An arginine set among prolines and leucines is the most distinctive residue of this site: acids of the antibody's heavy chain pair with its charge, while side chains from both chains rest against it. The target is a DUF721 domain-containing protein from Xanthomonadales, and the sequence shown may be one domain of it. The binder is an antibody Fv. Every structure and every binding outcome described here comes out of computation; none has been measured.

Target sequence: MARYPALGETLQDMPSLAALVAEARRIGDLDQRLRAVLPPRLAAQCRLANCRDGQLVFLARTPEWASKLRLSSRQLLDEAKLALAVEDLRLTVKVARPDANSPFA

Starting heavy-chain and light-chain sequences: VH: EVQLVESGGGLVQPGGSLRLSCAASGFTIRGLEIHWVRQAPGKGLEWVGWIMGSDGDTNYADSVKGRFTISADTSKNTAYLQMNSLRAEDTAVYYCAREAEPDPGSGGLRDFLEYWGQGTLVTVSS VL: DIQMTQSPSSLSASVGDRVTITCRASQDIRKYLAWYQQKPGKAPKLLIYSASTLQSGVPSRFSGSGSGTDFTLTISSLQPEDFATYYCQQWYTDPFTFGQGTKVEIK

Modelled complex:
């Protein structure tokens, strides 16, 4: 089968492939925009993981970089509020697990 | 008051090794960057490398990469510069310096060098 | 690597003169530039950070300006104690490169 899951029925309730690609591109563009307000060294140590319903989640490579990133939360939130046209937004910083799939290889 | 004191400089032959110390007081090096900067006699300043206190992240200038290693012992509040395979062009006064205090208003990473030690001279000569 | 080019390499000036030293970055470093003063036999001393912010305790005759690639340190009225070498440094990304220095001599 070239389509998986069962494309005819299941896909009617799912976002189109084009919509999923557009959303991934939007998150990637937001990541680049938000990290641009940071010093490059700090930007290299973090990535936007997701942004859903009023919550902005960043991953930091280490606990030390997470601490430095939290001190930049105002700058990130101000830019994110502009980019998303929202008034209420919270930042969460998590530390990435050190494994082969880490975005910080 | 923040203070940094370098020690361990001296005369060494080419190919030799030397370890410099940077003893810190008035702050804990945990979570802060310590930088090494050198100055050859009559020359300008050259950045050598940095270490992030407790997590041990480092980076180095290309001119010393593979030969120099920066480390820290947070229990002694001291950073170290291990210099191996020394060359005549490594002759310099070596300074340790600390990044500026983080400031929530302008961000958590302020990499300009606010505090400097007095320097220690390393001479590499036959 | 970001190359930092200072101009001039040296200058002589009289007490009271206005002195201008320039620093050019090989790429956009926004405002991540610092200026240091170094007197003979001493460690460098931070004068200015973020291109234009004066460090605490530095006399107001020192000022900095610029952004992007072109930066200027100005001493509005040179004093005898300003005999020193001045360095710019970018702190945008490592390696945190310095300019080659500008030696200021008082006549």
């Amino acid at each position: 089968m070239a389509r998986y899951p069962a494309l005819g029925e299941t896909l009617q309730d799912m976002p189109s492939l084009a919509a999923l690609v557009a959303e991934a591109r939007r998150i990637g563009d937001l990541d680049q925009r938000l990290r641009a307000v940071l010093p490059p060294r700090l930007a290299a140590q973090c990535r936007l993981a997701n942004c859903r319903d009023g919550q902005l989640v960043f991953l930091a490579r280490t606990p030390e970089w997470a601490s430095k990133l939290r001190l930049s939360s105002r700058q990130l939130l101000d830019e994110a509020k502009l980019a998303l046209a929202v008034e209420d937004l919270r930042l969460t910083v998590k530390v990435a697990r050190p494994d082969a799939n880490s975005p910080f290889a | 008051e923040v203070q940094l004191v370098e020690s361990g400089g001296g005369l060494v032959q080419p190919g030799g090794s030397l370890r410099l110390s940077c003893a810190a007081s008035g702050f804990t090096i945990r979570g802060l960057e310590i930088h090494w900067v050198r100055q050859a006699p009559g020359k300008g300043l050259e950045w050598v490398g940095w270490i992030m206190g407790s997590d041990g992240d480092t980076n180095y200038a290309d001119s010393v990469k593979g030969r120099f290693t920066i480390s820290a012992d947070t229990s002694k509040n001291t950073a170290y510069l291990q210099m191996n395979s020394l060359r005549a062009e490594d002759t310099a006064v070596y300074y340790c310096a600390r990044e500026a205090e983080p400031d929530p208003g302008s961000g958590g990473l302020r990499d300009f060098l606010e505090y400097w030690g007095q320097g220690t001279l390393v001479t590499v000569s036959s | 690597d970001i190359q930092m080019t200072q101009s001039p390499s040296s200058l002589s000036a009289s007490v009271g003169d206005r002195v201008t030293i320039t620093c050019r970055a090989s790429q956009d470093i926004r405002k991540y530039l610092a200026w240091y003063q170094q007197k003979p036999g001493k460690a460098p001393k931070l004068l200015i950070y973020s291109a234009s912010t004066l460090q605490s305790g530095v006399p107001s005759r020192f000022s900095g300006s610029g952004s992007g690639t072109d930066f200027t340190l100005t001493i509005s009225s040179l004093q005898p104690e300003d005999f020193a070498t001045y360095y710019c440094q970018q702190w945008y990304t490592d390696p945190f490169t310095f300019g080659q220095g500008t030696k200021v001599e008082i006549k």

Numbering runs sequentially along each chain. The arginine is target Arg41. In the starting model, heavy-chain Glu33 and Asp111 form salt bridges with it, and light-chain Phe96 lies against it. Heavy-chain Leu109 sits in the middle, touching target Pro39, Arg41, Leu42, Trp65 and Lys68. At the edges, heavy-chain Asp57 pairs with target Arg61, heavy-chain Glu99 pairs with target Lys68, and light-chain Tyr32 and Tyr92 cover target Pro39 and Pro40.

The first mutant carries the light-chain substitution R30K, in the first CDR loop, and is predicted to be neutral for binding. Arg30 hydrogen-bonds through its side chain to the backbone of target Ala36 and Leu38; Lys30 keeps the positive charge but holds no lasting contact. The lost bonds probably contribute little at this edge. The best design so far is still the starting one.

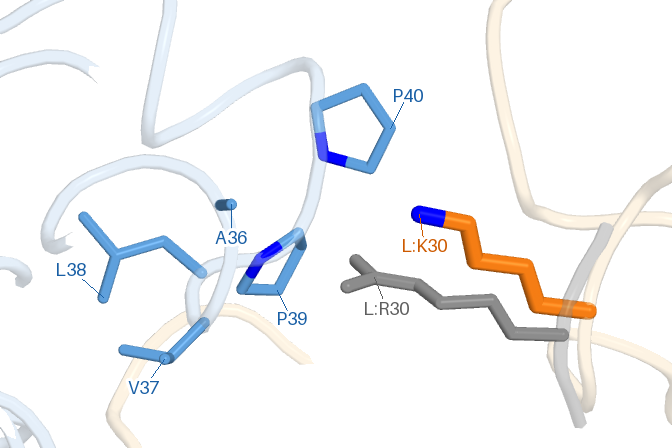
Light-chain R30K, with the old side chain in gray, the new one in orange and target residues Ala36, Val37, Leu38, Pro39 and Pro40 in blue. Each close-up shows one of several predicted models, with close polar atoms joined by dashes; the description keeps to bonds found in a majority of the models.

Next comes the heavy-chain substitution G31D, in CDR-H1. With it, the complex is expected to be as stable as before. Gly31 only grazes target Glu64 and Lys68, and Asp31 makes no steady contact at all, although the backbone of heavy-chain Gly105 gains a hydrogen bond to target Arg74. An added acid that engages nothing plausibly has little to offer. The substitution is not carried forward.

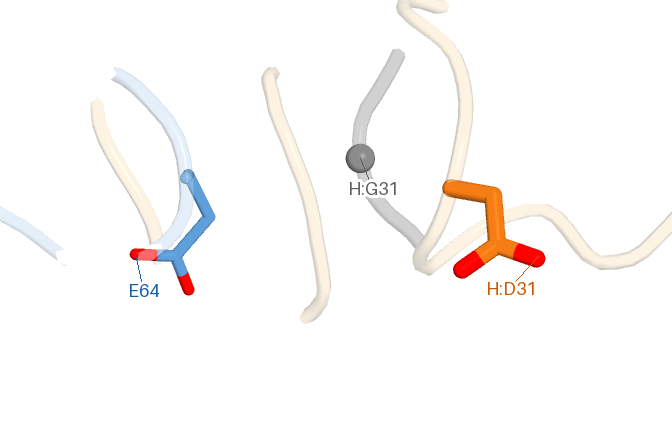
Heavy-chain G31D beside target Glu64.

The heavy-chain substitution S54L, in CDR-H2, gives a mutant whose predicted affinity is about the same as that of the best design so far. Both Ser54 and Leu54 make only slight contact with target Glu64. A greasy side chain probably gains little beside a charged carboxylate. The starting design remains the reference.

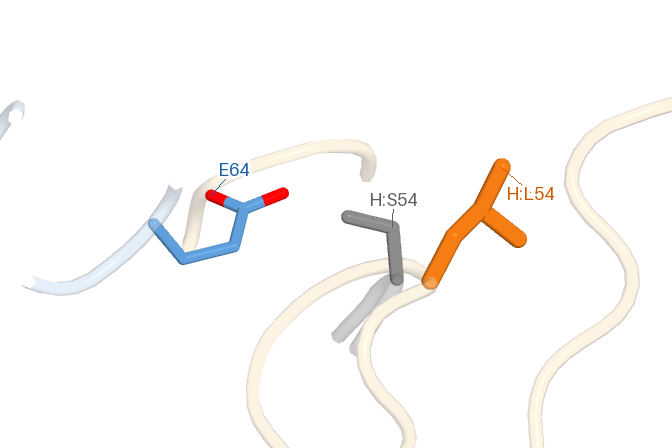
Heavy-chain S54L near target Glu64.

Light-chain position 30 returns with R30M, a substitution modelled as neutral for binding. Methionine removes the charge as well as the hydrogen bonds to the backbone of target Ala36 and Leu38, and it finds no steady contact of its own. Since lysine and methionine fare alike, neither the charge nor those bonds seem to matter much here. The best design so far does not change.

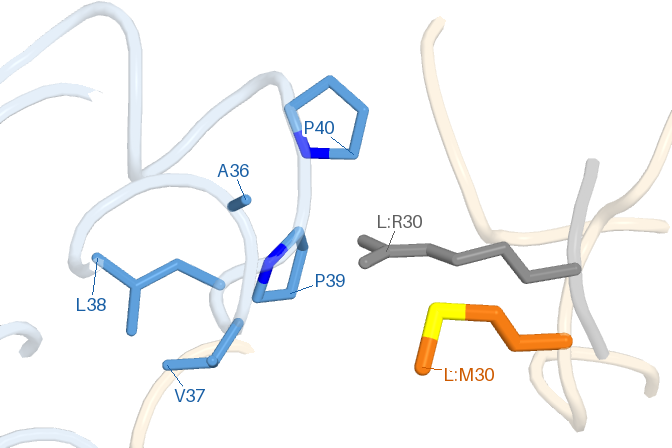
Light-chain R30M with target Ala36, Val37, Leu38, Pro39 and Pro40.

The heavy-chain substitution R110Q, in CDR-H3, should leave the complex as stable as before, according to the predictions. Arg110 has no lasting contact with the target in this model, and neither does Gln110. Exchanging a charged side chain for a neutral polar one probably matters little where nothing is engaged. The starting design stays in place.

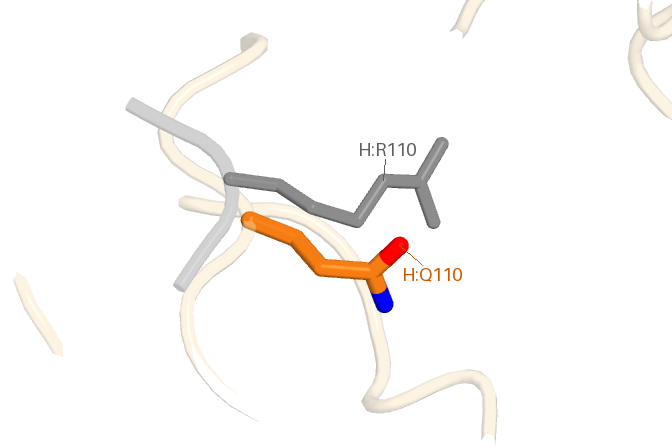
Heavy-chain R110Q, with no target residue close enough to be drawn.

Three substitutions now arrive together: heavy-chain G108S and light-chain Y92F and D94N. This mutant's predicted affinity is lower than that of the best design so far. Before the change, the backbone of Gly108 hydrogen-bonds to target Ser72, Tyr92 covers target Pro40, and Asp94 lightly touches target Arg41. Afterwards the model no longer places these residues reliably, so their new contacts cannot be read. D94N does remove a negative charge near an arginine, but the three effects cannot be separated here. None is kept.

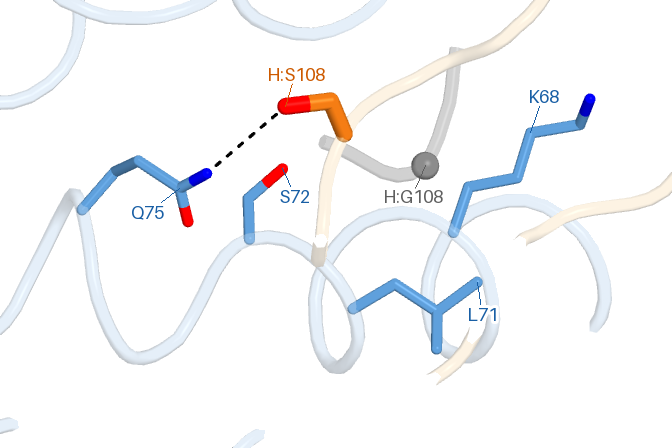
Heavy-chain G108S with target Lys68, Leu71, Ser72 and Gln75.

The heavy-chain substitution P104L, also in CDR-H3, is predicted to be destabilizing for binding. Pro104 rests against target Leu71, whereas Leu104 has no dependable placement in the model. Leucine is just as hydrophobic, so the likelier difference is that proline stiffens the loop and leucine does not. The proline stays.

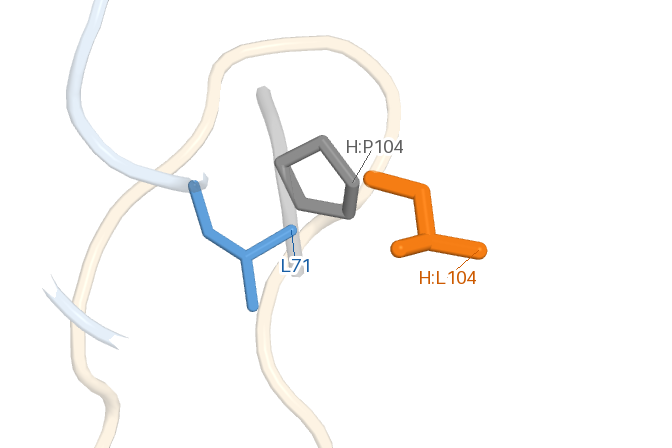
Heavy-chain P104L with target Leu71.

Light-chain Y92F is now tried alone, in CDR-L3, and the complex is computed to be about as stable as before. Phe92 covers target Pro40 just as Tyr92 does, although heavy-chain Pro104 loses its contact with target Leu71. The aromatic ring is probably what counts here, more than the hydroxyl. Y92F by itself therefore does not account for the weaker prediction of the triple mutant. Tyr92 remains in the best design so far.

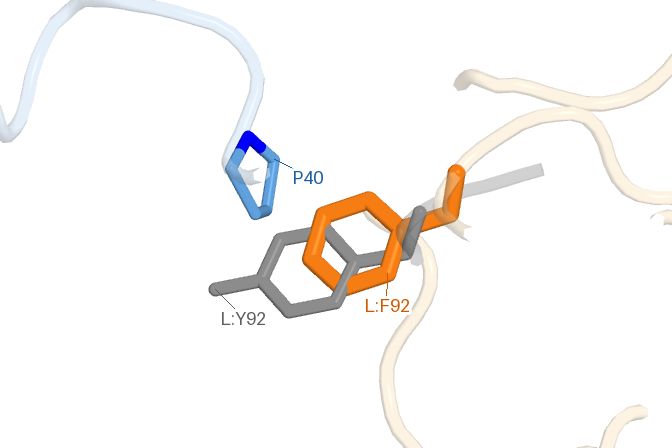
Light-chain Y92F with target Pro40.

The heavy-chain substitution G107L gives a mutant with lower predicted affinity than the best design so far. Gly107 lightly touches target Leu71, Ser72 and Gln75 in CDR-H3; the model cannot settle Leu107 at the interface. A bulky hydrophobic side chain probably crowds a spot that glycine leaves open, next to polar neighbors. The glycine is retained.

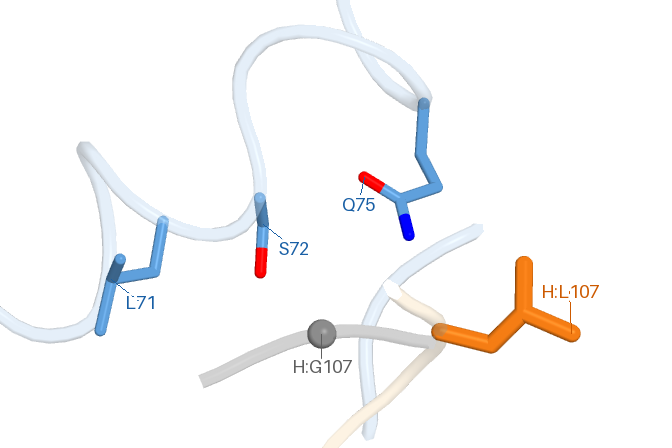
Heavy-chain G107L, laid onto the earlier design's pose, with target Leu71, Ser72 and Gln75.

The light-chain substitution W91Y, in CDR-L3, is predicted to be stabilizing for binding. Trp91 has no steady contact, and Tyr91 merely brushes target Arg41, so the visible differences lie elsewhere. Heavy-chain Glu33 gains a salt bridge with target Lys68, and the backbones of heavy-chain Gly107 and Gly108 gain hydrogen bonds to target Gln75 and to the backbone of target Leu71. In exchange, heavy-chain Trp50 leaves target Arg41, and Met52 leaves target Trp65 and Lys68. The smaller ring may let the chains settle differently. W91Y is carried forward in the new best design so far.

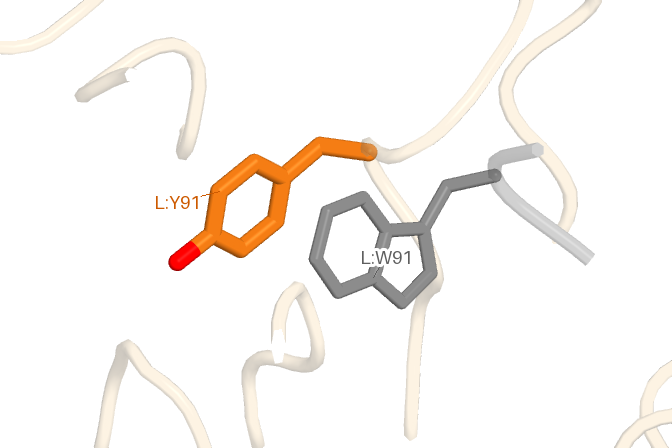
Light-chain W91Y, with no target residue close enough to be drawn.

On that background, light-chain F96L is expected to make the complex much less stable. Phe96, in CDR-L3, lies against target Arg41; the model gives no trustworthy position for Leu96. Leucine is hydrophobic too, so the loss probably reflects the flat aromatic ring, which suits a neighboring arginine. Phe96 stays.

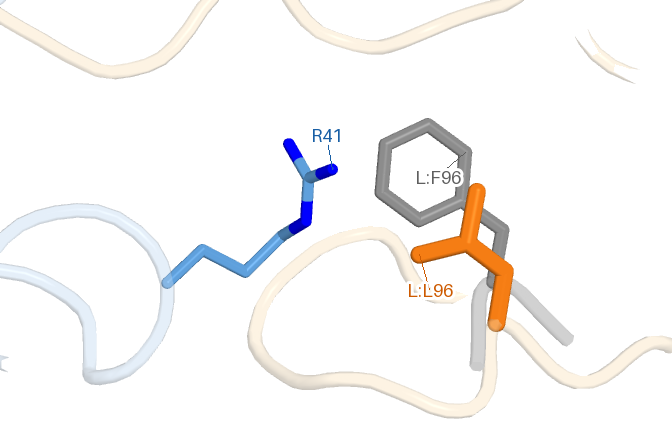
Light-chain F96L with target Arg41.

The light-chain substitution T93S, again in CDR-L3, yields a mutant whose predicted affinity is higher than that of the best design so far. Thr93 and Ser93 both sit against target Pro40, and the listed contacts show no difference that explains the gain. Serine is smaller by one methyl group, which may ease the fit. T93S joins W91Y in the new best design so far.

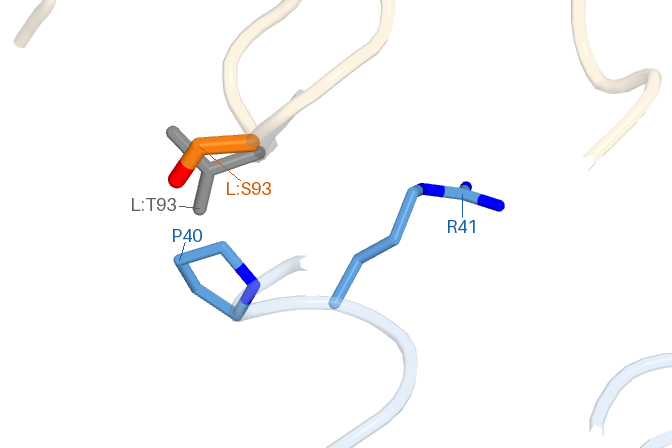
Light-chain T93S with target Pro40 and Arg41.

Another set of three follows: heavy-chain D55L and G107D with light-chain R30A. Together they are predicted to be stabilizing for binding. Asp55, in CDR-H2, sits near the like-charged target Glu64, while Leu55 only grazes target Thr62. At position 107, a backbone hydrogen bond to target Gln75 gives way to an aspartate that bonds to Gln75 and also forms a salt bridge with target Arg74. Ala30 gives up a hydrogen bond to the backbone of target Val37. Heavy-chain Met52 returns to target Trp65 and Lys68, which Glu33 now also touches, while Ser54 loses a hydrogen bond to target Glu64 and Leu109 leaves Lys68. Improved charge matching is a plausible reason, but the gain belongs to the set. All three are carried forward.

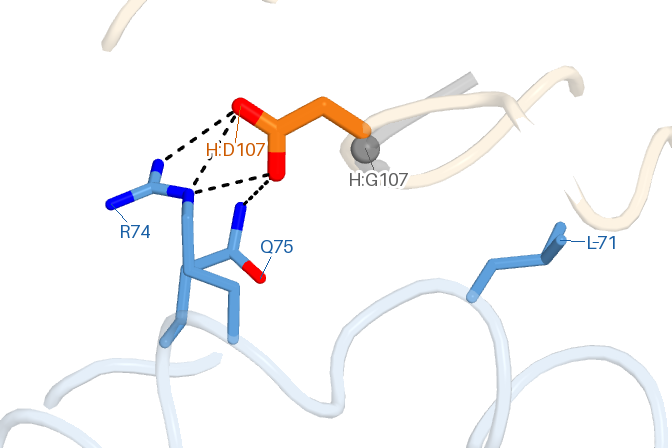
Heavy-chain G107D with target Leu71, Arg74 and Gln75.

The heavy-chain substitution L109A, in CDR-H3, should make the complex far less stable in the model's estimate. Leu109 covers target Pro39, Arg41 and Leu42; Ala109 reaches none of them steadily. Heavy-chain Asp107 also loses its hydrogen bond to target Gln75, and Asp111 no longer lies against Arg41, though light-chain Tyr32 gains a hydrogen bond to Gln75. Alanine is probably too small to fill the space. The leucine is kept.

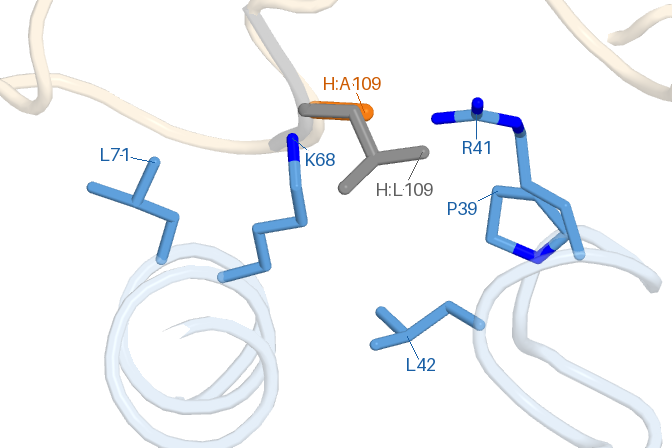
Heavy-chain L109A with target Pro39, Arg41, Leu42, Lys68 and Leu71.

The light-chain substitution Y32I, in CDR-L1, produces a mutant with far lower predicted affinity than the best design so far. Both Tyr32 and Ile32 rest against target Pro39, so the contacts alone do not explain so large a drop. Loss of the aromatic ring beside a proline is a reasonable suspicion. Tyr32 remains.

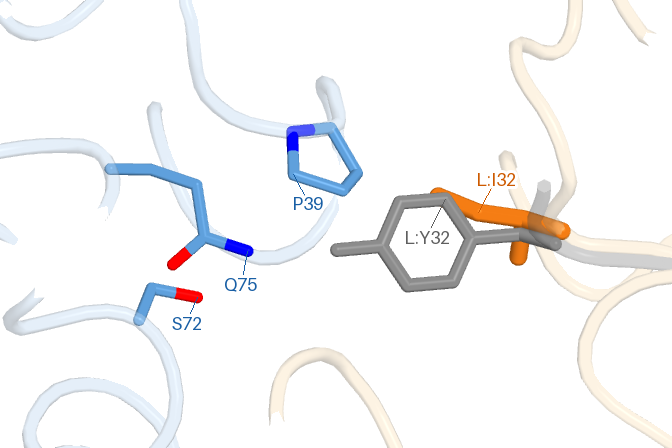
Light-chain Y32I with target Pro39, Ser72 and Gln75.

Next, heavy-chain M52L, D57G and G108E are combined, and the mutant is predicted to be strongly destabilizing for binding. Met52 touches target Glu64, Trp65 and Lys68; Asp57 holds a salt bridge with target Arg61 and a hydrogen bond to Trp65; Gly108 bonds backbone to backbone with target Leu71. None of the replacements is placed dependably. Glycine cannot supply the charge that Asp57 offers Arg61, but the share of each substitution remains unknown. All three are left out.

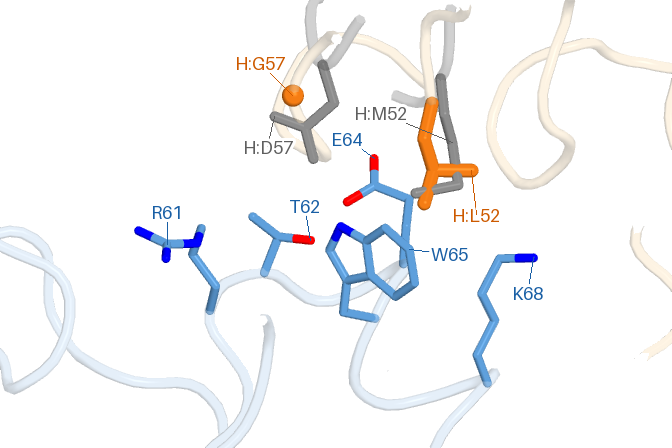
Heavy-chain M52L and D57G with target Arg61, Thr62, Glu64, Trp65 and Lys68.

With heavy-chain D111E, in CDR-H3, the complex is expected to be far less stable. Glu111 keeps the salt bridges with target Arg41 and Lys68 and even lies against both. Yet Asp107 loses its hydrogen bond to target Gln75, and Leu109 loses its contact with Arg41. The longer acid may disturb its neighbors, though the contacts do not fully account for the size of the drop. Asp111 stays.

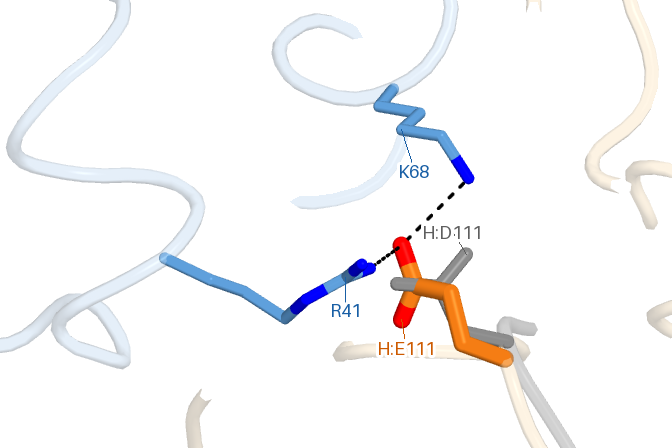
Heavy-chain D111E with target Arg41 and Lys68.

The light-chain substitution Y92R gives a mutant whose predicted affinity is far lower than that of the best design so far. Arg92 still covers target Pro39 and Pro40, and light-chain Tyr32 gains a hydrogen bond to target Gln75, while heavy-chain Asp107 loses its own. Another positive charge near Arg41 is probably unwelcome. Tyr92 is retained.

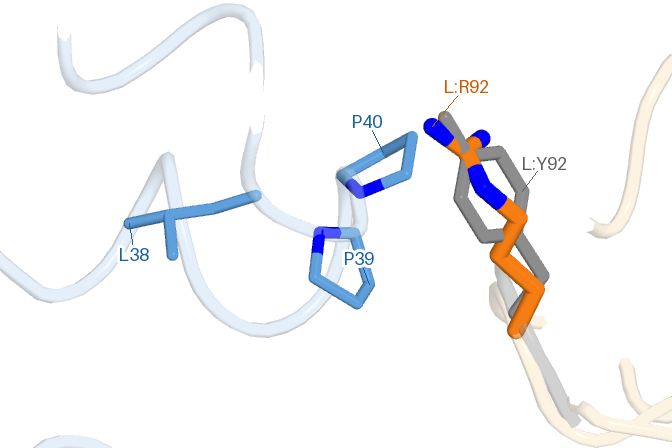
Light-chain Y92R with target Leu38, Pro39 and Pro40.

The overall best is therefore the design carrying heavy-chain D55L and G107D with light-chain R30A, W91Y and T93S, and it is predicted to bind far better than the start.

Final heavy-chain and light-chain sequences: VH: EVQLVESGGGLVQPGGSLRLSCAASGFTIRGLEIHWVRQAPGKGLEWVGWIMGSLGDTNYADSVKGRFTISADTSKNTAYLQMNSLRAEDTAVYYCAREAEPDPGSDGLRDFLEYWGQGTLVTVSS VL: DIQMTQSPSSLSASVGDRVTITCRASQDIAKYLAWYQQKPGKAPKLLIYSASTLQSGVPSRFSGSGSGTDFTLTISSLQPEDFATYYCQQYYSDPFTFGQGTKVEIK

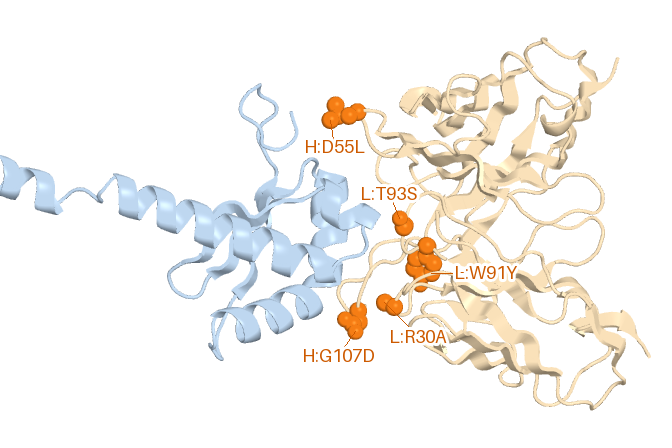
The whole final complex, with the target in pale blue, the binder in pale orange and the side chains that differ from the start as orange spheres.

The predictions favor a binder that treats target Arg41 as both a charge and a surface. Heavy-chain position 111 wants aspartate, and the longer glutamate fares far worse despite keeping its salt bridges. Light-chain position 96 wants phenylalanine rather than leucine. Over target Pro39 and Pro40, light-chain position 32 favors tyrosine over isoleucine, while position 92 accepts tyrosine or phenylalanine but not arginine. Heavy-chain position 109 needs leucine's bulk, and position 104 favors proline over leucine.

Near target Arg74 and Gln75, heavy-chain position 107 does poorly with leucine; aspartate looks suitable, though it was tested only in company. The same doubt covers leucine at heavy-chain position 55, where it removes an acid from beside target Glu64. Light-chain positions 91 and 93 favor tyrosine and serine over the original tryptophan and threonine. Light-chain position 30 is permissive, as are the single changes tried at heavy-chain positions 31, 54 and 110. Heavy-chain Met52, Asp57 and Gly108 are best left alone, because the combinations that altered them were predicted to be worse, even if the culprit in each is unresolved. What to avoid, then, is extra positive charge beside Arg41, lost bulk or aromatic rings at the center, and the assumption that a preserved contact means preserved binding.